Side-chain substitutions in a minibinder against an ACT domain protein

The target was an ACT domain-containing protein, possibly represented here by just one domain. Its site was a largely hydrophobic surface of strands and flanking helices, with polar and charged residues among them.

Target sequence: MAEWVLRMVIKQLSVFVENQLGRLAEISEVLRQKEINIRALSIADTTNFGILRMIVNHPARAESALREQGFTVSQTDVIAVGVTDEPGGLVTALKALADAKITVEYMYAFVSKAEKTAYVVLRVEDNAVAEKVLCEHGVPILSGEEIY

Starting binder, a 63-residue minibinder built around β-strands: SSDSNILVFAFDLGDDRYRVIEVDLDEMTVDSETVDDGESFELKDGRRVTAFRFLNAVAVRVQ

Predicted starting complex, target first:
């Protein structure tokens, strides 16, 4: 068995917020003051609250700072996969996961710095199986060393 | 959502514009649309999407 799984997962922070714009402003000020850069961001809303999902360059620092300001913060292991500008590159990755019965719960994009390959975050139930399937199909996976 | 297989995410195009990607996992299709900051539109499954700037990133809010 390859031991790549632990090296290829990245930490997502999930910050629970009320569905109010003012709460996002508070979060942005904390991140700015602690010199934390966002690599990827997503917001999932419900009627009563939202979940801000993000990949940052200093996850431990961000988590501590946000908790100190009273936010509820959790960590989730996710993977970052490369999608090319080739026709069907994203579909190829998603089809490979579907054929392996791996459900993709959500996805969001990295702040783009790659000109030929863009990276997207995938939340899946089993990161180890997903990484194996994607590697077998030649889909690049971004490591934590490449992100933080 | 619990009864749809539509995923959505966005890329930052610069100049407060975003490319929103809509993925239909049932049909395995990918569609995209360019939107301005704060613009909302409706997905195939009826949910409303808004894309906007949050610090150095694009946020996608799905309601």
């Amino acid at each position: 068995m390859a031991e790549w799984v632990l090296r290829m997962v990245i930490k997502q922070l999930s910050v629970f917020v009320e569905n109010q714009l003012g709460r996002l402003a508070e979060i942005s000020e904390v991140l700015r003051q602690k010199e934390i850069n966002i690599r990827a961001l997503s917001i999932a809303d419900t009627t009563n609250f939202g979940i801000l999902r993000m990949i940052v360059n200093h996850p431990a620092r961000a988590e501590s700072a946000l908790r100190e300001q009273g936010f509820t913060v959790s960590q989730t292991d996710v993977i970052a996969v490369g999608v090319t500008d080739e026709p069907g590159g994203l579909v190829t990755a998603l089809k490979a996961l579907a054929d392996a019965k791996i459900t993709v719960e959500y996805m969001y994009a990295f702040v783009s710095k790659a000109e030929k390959t863009a990276y997207v975050v995938l939340r899946v139930e089993d990161n180890a199986v997903a990484e194996k399937v994607l590697c077998e199909h030649g889909v690049p996976i971004l490591s934590g060393e490449e992100i933080y | 959502s619990s009864d749809s297989n539509i995923l959505v995410f966005a890329f930052d195009l610069g100049d407060d514009r975003y490319r929103v990607i809509e993925v239909d996992l049932d049909e395995m299709t990918v569609d995209s649309e360019t939107v301005d900051d704060g613009e909302s539109f409706e997905l195939k499954d009826g949910r409303r999407v808004t894309a906007f700037r949050f610090l150095n990133a694009v946020a996608v809010r799905v309601q």

Nothing was measured experimentally; all structures and binding effects were computational predictions. Each mutant was made from, and compared with, the best binder so far, called the parent sequence. Substitutions were always in the binder.

Checked in silico, Phe11Leu with Phe52Tyr and Arg61Ala looked like a downgrade. Binder Phe11 had rested on target Ala109, Ala118 and Val120, whereas leucine only grazed Ala109. Tyr52 kept target Ile43 but lost Leu24, and Ala61 gave up the salt bridge to target Asp45. Any of these losses could have mattered, and the parent sequence stayed.

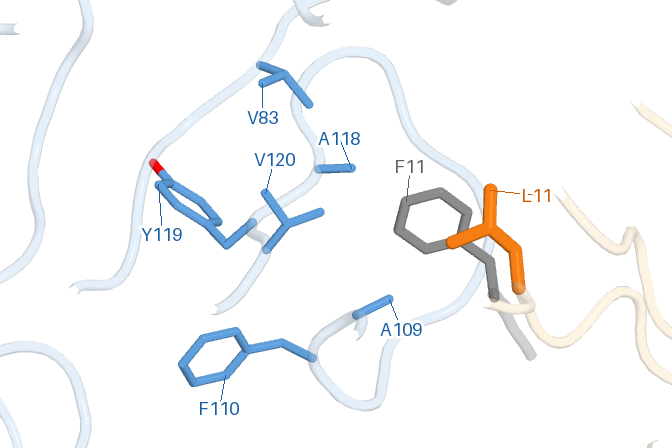
Phe11Leu near target Ala109, Ala118 and Val120, with the old side chain gray, the new one orange and target residues blue. In every panel, a dashed line is a polar contact in that particular model; the description keeps to bonds found in a majority of the models.

The computed call for Leu25Val, Phe54Tyr and Val60Lys was that binding fell sharply. In the parent, Leu25 had touched target Leu94, Phe54 had sat among target Leu24, Ile27, Ser28, Ile38, Leu41 and Leu52, and Val60 had made a backbone hydrogen bond to target Ile43. The mutant could not be placed reliably, so the cause remained unclear.

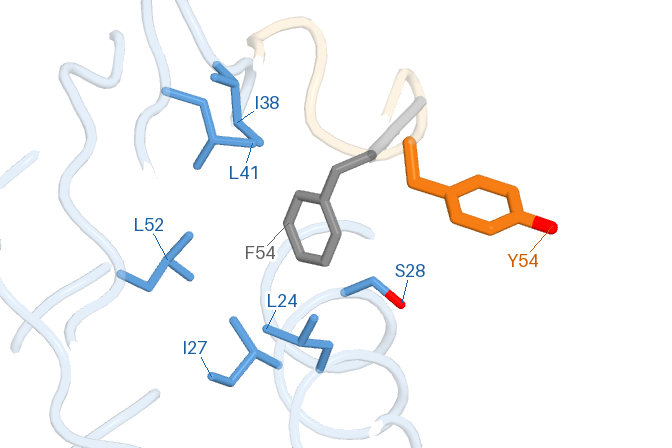
Phe54Tyr, laid onto the earlier design's pose, among target Leu24, Ser28, Ile38 and Leu41.

The model suggested that Phe11Tyr with Ile21Pro hindered recognition of the target. Tyr11 retained only a glancing contact with target Ala109, and Pro21 lost isoleucine's faint touch on target Leu90. Proline lacks the backbone NH used in strand pairing, so it may also have disturbed the binder's second strand.

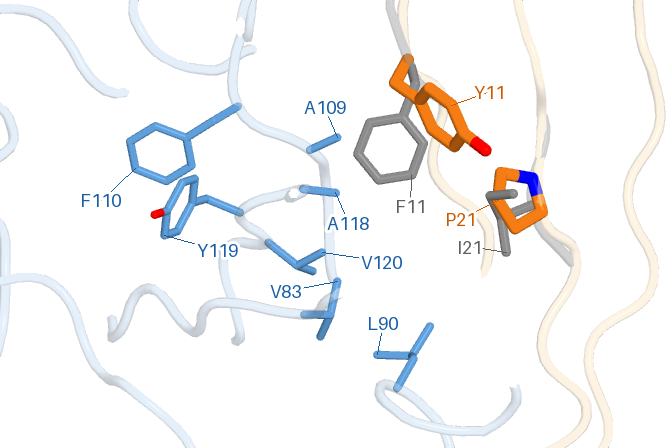
Phe11Tyr and Ile21Pro, with target Leu90, Ala109, Ala118 and Val120.

Judged against the parent sequence, Leu7Phe with Leu55Tyr conferred improved predicted binding. Leu7 had contacted target Val104 and Met107; the broader phenylalanine lay along Glu105, Tyr106 and Met107. Tyr55 kept leucine's contacts with target Ser28, Leu31 and Ile38, reached Arg32 and hydrogen-bonded to the Ile36 backbone. Both rings plausibly added useful surface, although binder Val60 lost its backbone bond. This mutant became the parent.

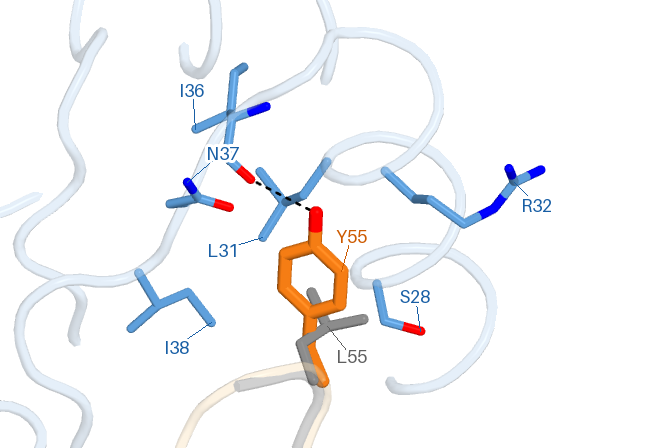
Leu55Tyr beside target Ser28, Leu31, Arg32, Ile36 and Ile38.

In the Asp12Glu, Arg61Asn mutant, the modelled interaction was weakened. Position 12 merely brushed target Ser112 with either acid. Arg61, however, had paired with target Asp45, and the shorter, neutral asparagine found no lasting partner. As with alanine earlier, the missing salt bridge was a likely cost.

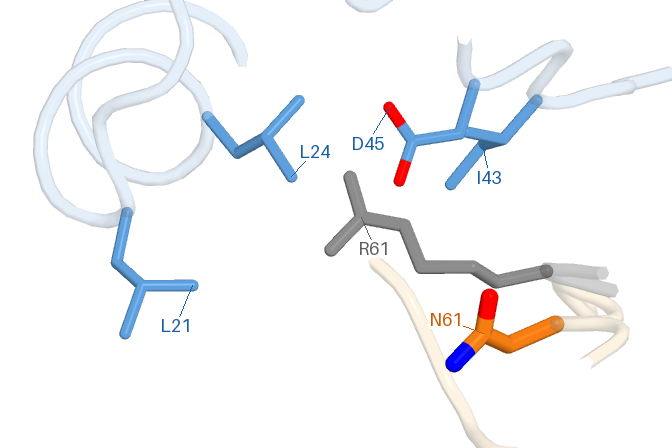
Arg61Asn near target Ile43 and Asp45.

Phe9Leu with Phe54Tyr came out as an upgrade in silico. Leu9 held on to target Met107, Tyr108 and Val120 while releasing Leu90 and Ala109. Tyr54 kept most of phenylalanine's hydrophobic neighbors and added hydrogen bonds to the backbone of target Leu24 and Ser28. A hydroxyl satisfied by the helix may have helped, and the earlier setback involving Tyr54 evidently depended on context. Both substitutions were carried forward.

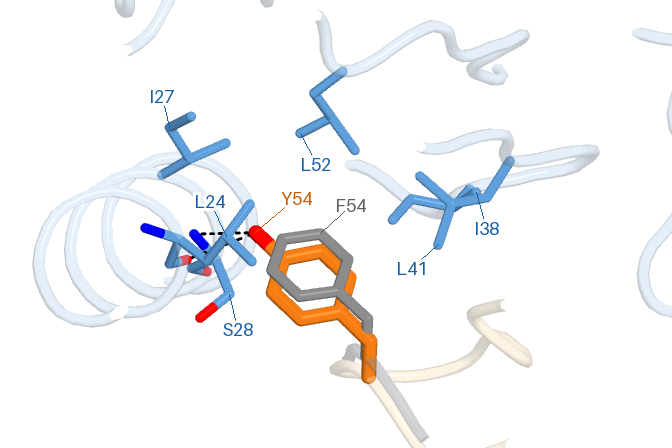
Phe54Tyr among target Leu24, Ile27, Ser28, Ile38, Leu41 and Leu52.

For Tyr54Phe with Val58Tyr, the predicted call was flat. Phe54 preserved the packing but lost the hydrogen bonds to the target helix. Where Val58 had scarcely reached target Leu41, tyrosine leaned on Val111 and bonded to the Ser112 backbone. Gain and loss may have cancelled, and the parent was retained.

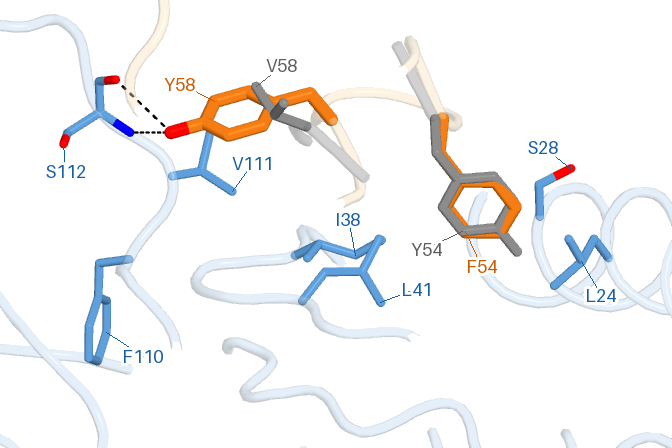
Tyr54Phe and Val58Tyr, with target Leu24, Ser28, Val111 and Ser112.

The model indicated that Arg19Asp with Tyr54Phe impaired recognition. Binder Arg19 had lain near the like-charged target Lys113, but aspartate gained no stable contact in its place. Phe54 again lacked the helix hydrogen bonds, though it picked up target Ile27. This fitted a useful role for the hydroxyl, without isolating it.

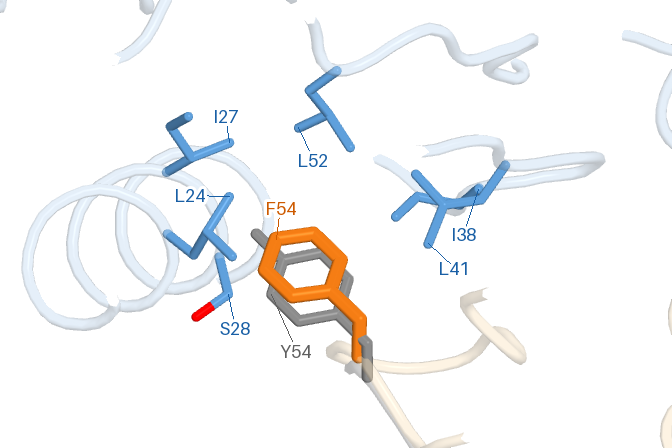
Tyr54Phe surrounded by target Leu24, Ile27, Ser28, Ile38 and Leu41.

Relative to the parent, Phe11Tyr, Asp12Thr and Gln63Val improved computed binding. Tyr11 traded contacts with target Ala109 and Ala118 for a hydrogen bond to Glu86 and packing against Lys113, partners it had not found in the earlier mutant. Asp12 had only skimmed target Val111; threonine, which favors strands, made a backbone-to-backbone bond with it and touched Ser112. Position 63 had no consistent contact either way, so the gain probably arose at 11 and 12. This became the new parent.

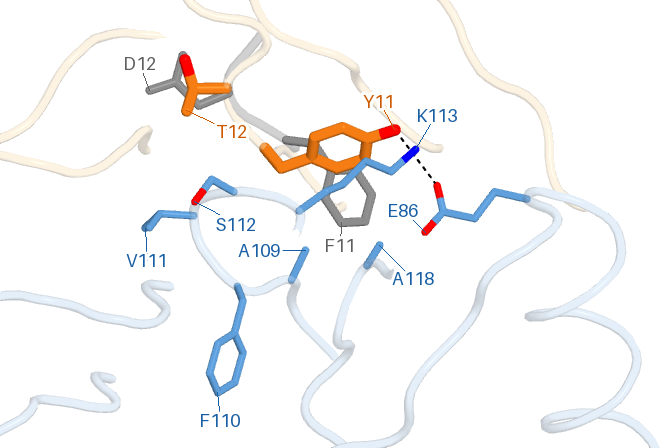
Phe11Tyr and Asp12Thr near target Glu86, Val111, Ser112 and Lys113.

With Phe7Asp, Leu9Thr and Tyr54Gln, the predicted interaction was greatly weakened. Asp7 and Thr9 bonded to the backbone of target Met107 and Ala109, respectively, but lost Glu105 and Val120. Gln54 bonded to target Ser28 while abandoning Ile38, Leu41 and Leu52. New hydrogen bonds apparently could not repay so much lost hydrophobic burial.

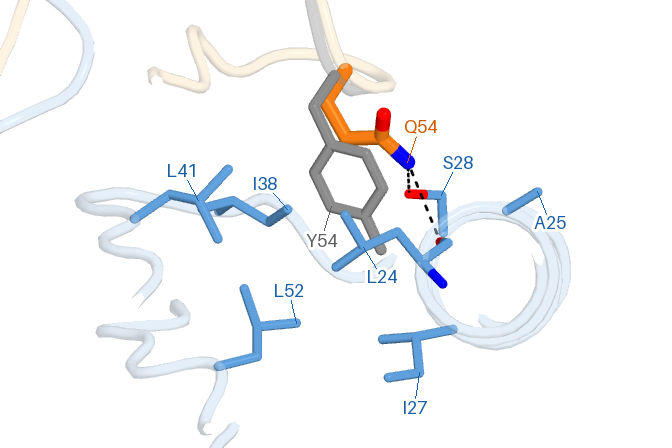
Tyr54Gln with target Leu24, Ser28, Ile38, Leu41 and Leu52.

Checked computationally, Leu9Trp, Val23Leu and Leu25Met looked like a severe downgrade. All three parent residues had gathered around target Met107, with Leu9 also reaching Tyr108, Ala109 and Val120. No dependable pose emerged. Crowding, particularly by tryptophan, was a reasonable but unconfirmed explanation.

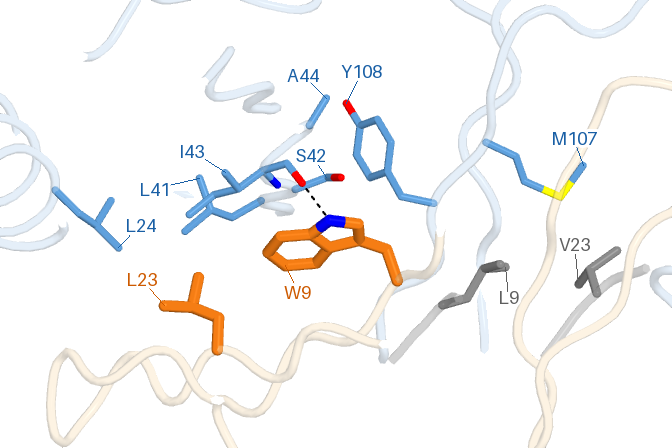
Leu9Trp and Val23Leu, with target Leu41, Ile43, Met107 and Tyr108.

The modelled call for Phe7Tyr with Ala10Gly was that binding dropped steeply. Phe7 had covered target Glu105 to Met107, while Ala10 had lightly touched Ala109 and Phe110. The mutant's placement was too uncertain for its contacts to explain the drop. The hydroxyl might have lacked a partner, or glycine might have loosened the binder's first strand.

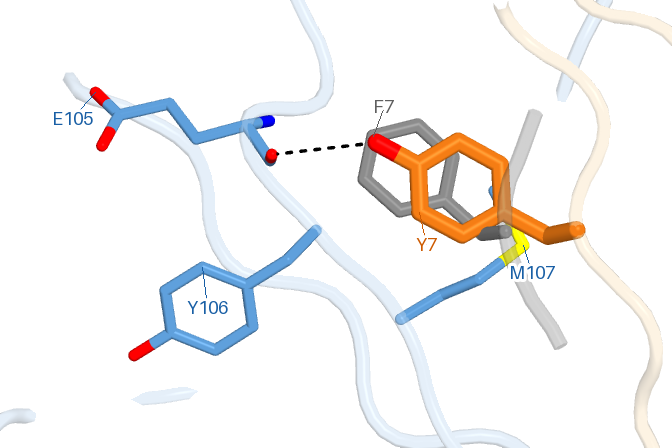
Phe7Tyr alongside target Glu105, Tyr106 and Met107.

The model suggested that Leu25Phe, Val30Arg and Ala57Phe strongly hindered recognition, and it offered no trustworthy complex. Leu25 had met target Leu94 and Met107, Val30 had lain against Pro87, Leu90 and Val91, and Ala57 had fitted among Ile38, Leu41 and Val111. These hydrophobic spots may have had little tolerance for the added charge or bulk.

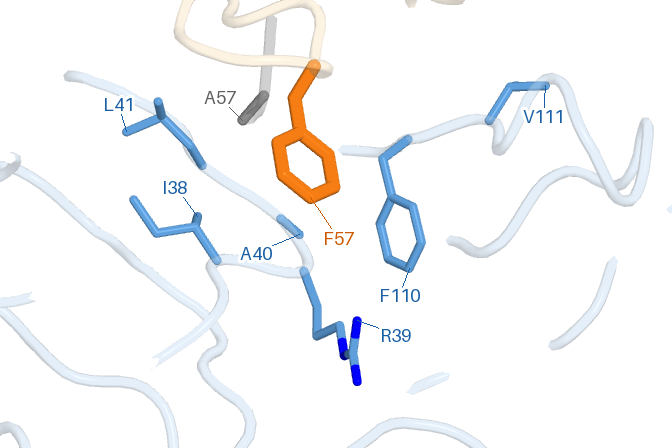
Ala57Phe near target Ile38, Leu41 and Val111.

Against the parent, Tyr55Phe with Val58Ala conferred much diminished predicted binding. Phe55 stayed on target Ser28, Arg32 and Ile38 but lost Leu31 and the hydrogen bond to Ile36. Position 58 made little contact before or after, although alanine could have weakened its own strand. Binder Thr12 also lost its backbone bond to target Val111, so the hydroxyl may not have been the whole story.

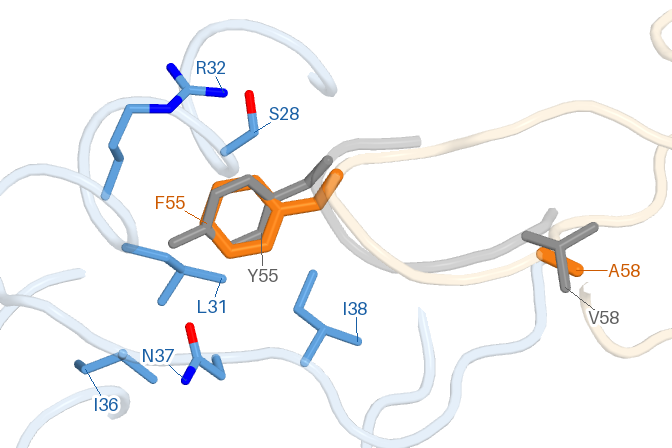
Tyr55Phe and Val58Ala, with target Ser28, Leu31, Arg32, Ile36 and Ile38.

In the Leu25Phe, Phe52Leu mutant, the computed interaction was weakened. Phe25 added target Val104 to leucine's contacts with Leu94 and Met107, while Leu52 lost only a marginal touch on target Ile43. The contacts did not account for this result.

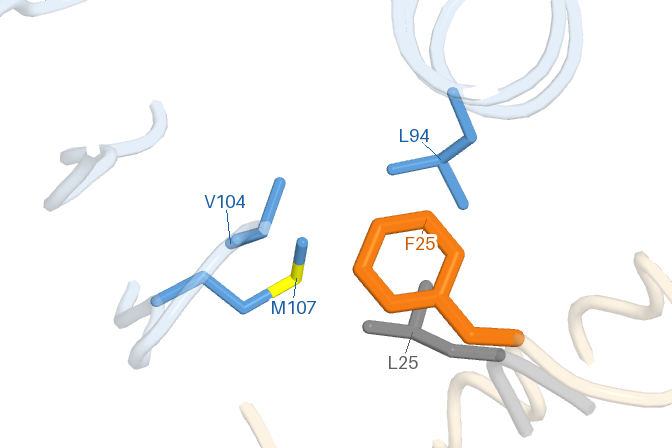
Leu25Phe beside target Leu94, Val104 and Met107.

In silico, Phe7Leu with Val23Ile looked like a major downgrade, with no convincing pose. Both parent residues had pressed on target Met107. Leucine had been accommodated at position 7 in the starting binder, so either the later interface depended more on the ring or isoleucine crowded its neighbors; this mutant could not settle which.

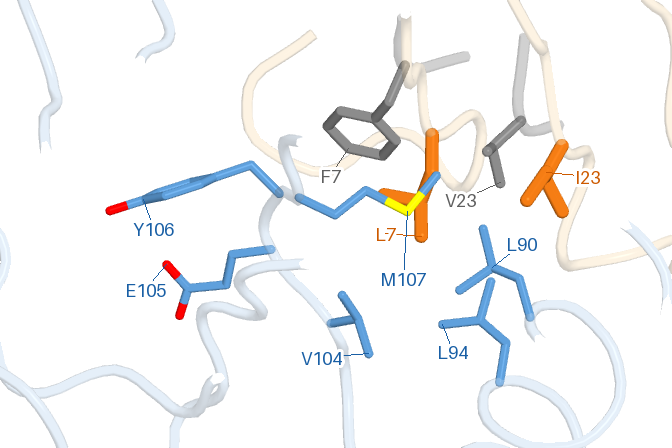
Phe7Leu and Val23Ile, with target Leu94, Glu105, Tyr106 and Met107.

The prediction for Tyr54Phe with Tyr55Gly was that binding went down. Phe54 kept its packing without the bonds to target Leu24 and Ser28. Gly55 just grazed Ser28, giving up target Leu31, Arg32, Ile38 and the Ile36 hydrogen bond. Stripping both anchors from this side of the site was the likely cause.

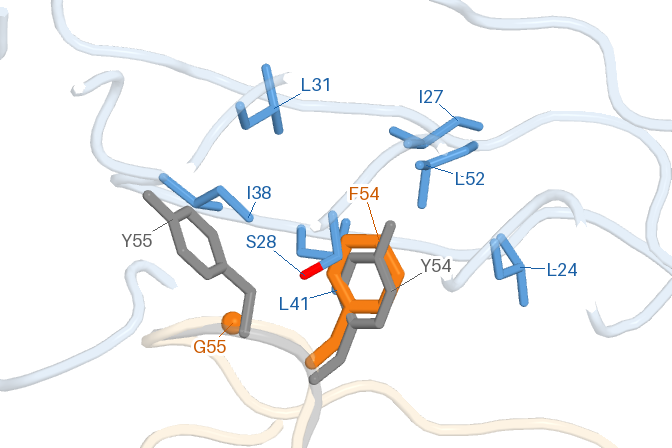
Tyr54Phe and Tyr55Gly near target Leu24, Ser28, Leu31 and Ile38.

The model indicated that Ser4Glu, Ala10Val and Tyr55Gly badly impaired recognition, leaving the pose unresolved. Ser4 had made no persistent target contact and Ala10 very little, whereas glycine again removed the extensive Tyr55 surface. Both mutants altering Ala10 had lost a reliable pose, hinting at a constraint there, though neither changed it alone.

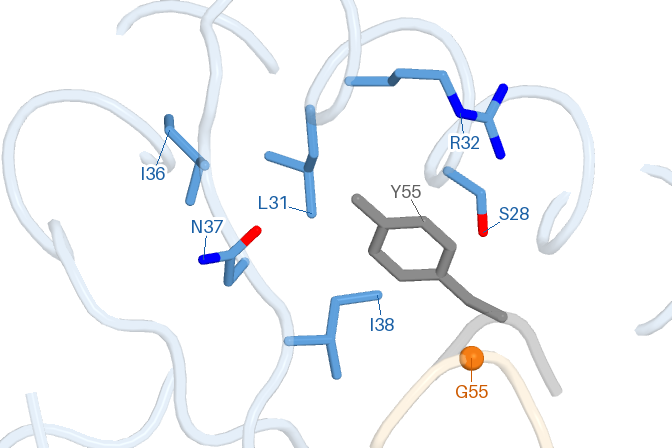
Tyr55Gly with target Ser28, Leu31, Arg32, Ile36 and Ile38.

The best design overall therefore carried Leu7Phe, Phe9Leu, Phe11Tyr, Asp12Thr, Phe54Tyr, Leu55Tyr and Gln63Val. It was predicted to bind far better than the starting binder, with a confidently modelled interface.

Final binder: SSDSNIFVLAYTLGDDRYRVIEVDLDEMTVDSETVDDGESFELKDGRRVTAFRYYNAVAVRVV

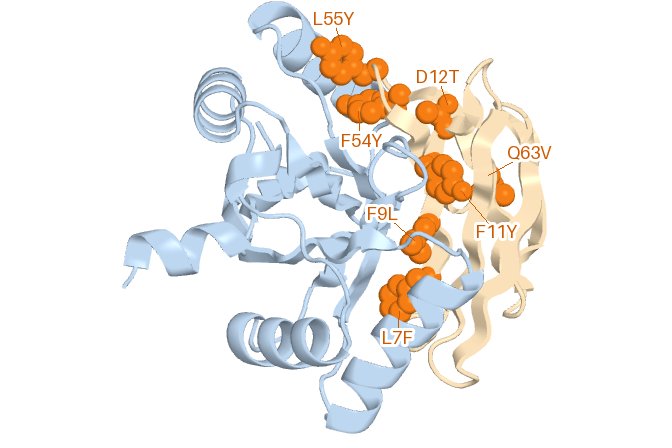
The whole final complex, with the target pale blue, the binder pale orange and side chains that differ from the start as orange spheres.

The predictions favored two hydrophobic patches with polar anchors, although substitutions always came in groups and individual preferences remained inferences. Around target Met107 and the helix bearing Leu90 and Leu94, they favored binder Phe7 and moderately sized nonpolar side chains: Leu9, Val23, Leu25, Met28 and Val30. Beside that patch, Tyr11 offered a hydroxyl to target Glu86, and Thr12 paired with the Val111 backbone.

On the patch around target Leu24, Ile38 and Leu41, the predictions favored tyrosines at binder positions 54 and 55, each combining ring packing with hydrogen bonding to the target backbone. Binder Asn56 bonded to the Ile38 backbone, small Ala57 and Ala59 sat close against the target, and Arg61 supplied a long, positive partner for target Asp45. The models argued against swapping the hydrophobic core for small polar residues, adding bulk or charge to its snug positions, putting proline or glycine into the strands, and removing the tyrosine anchors or the Arg61 salt bridge.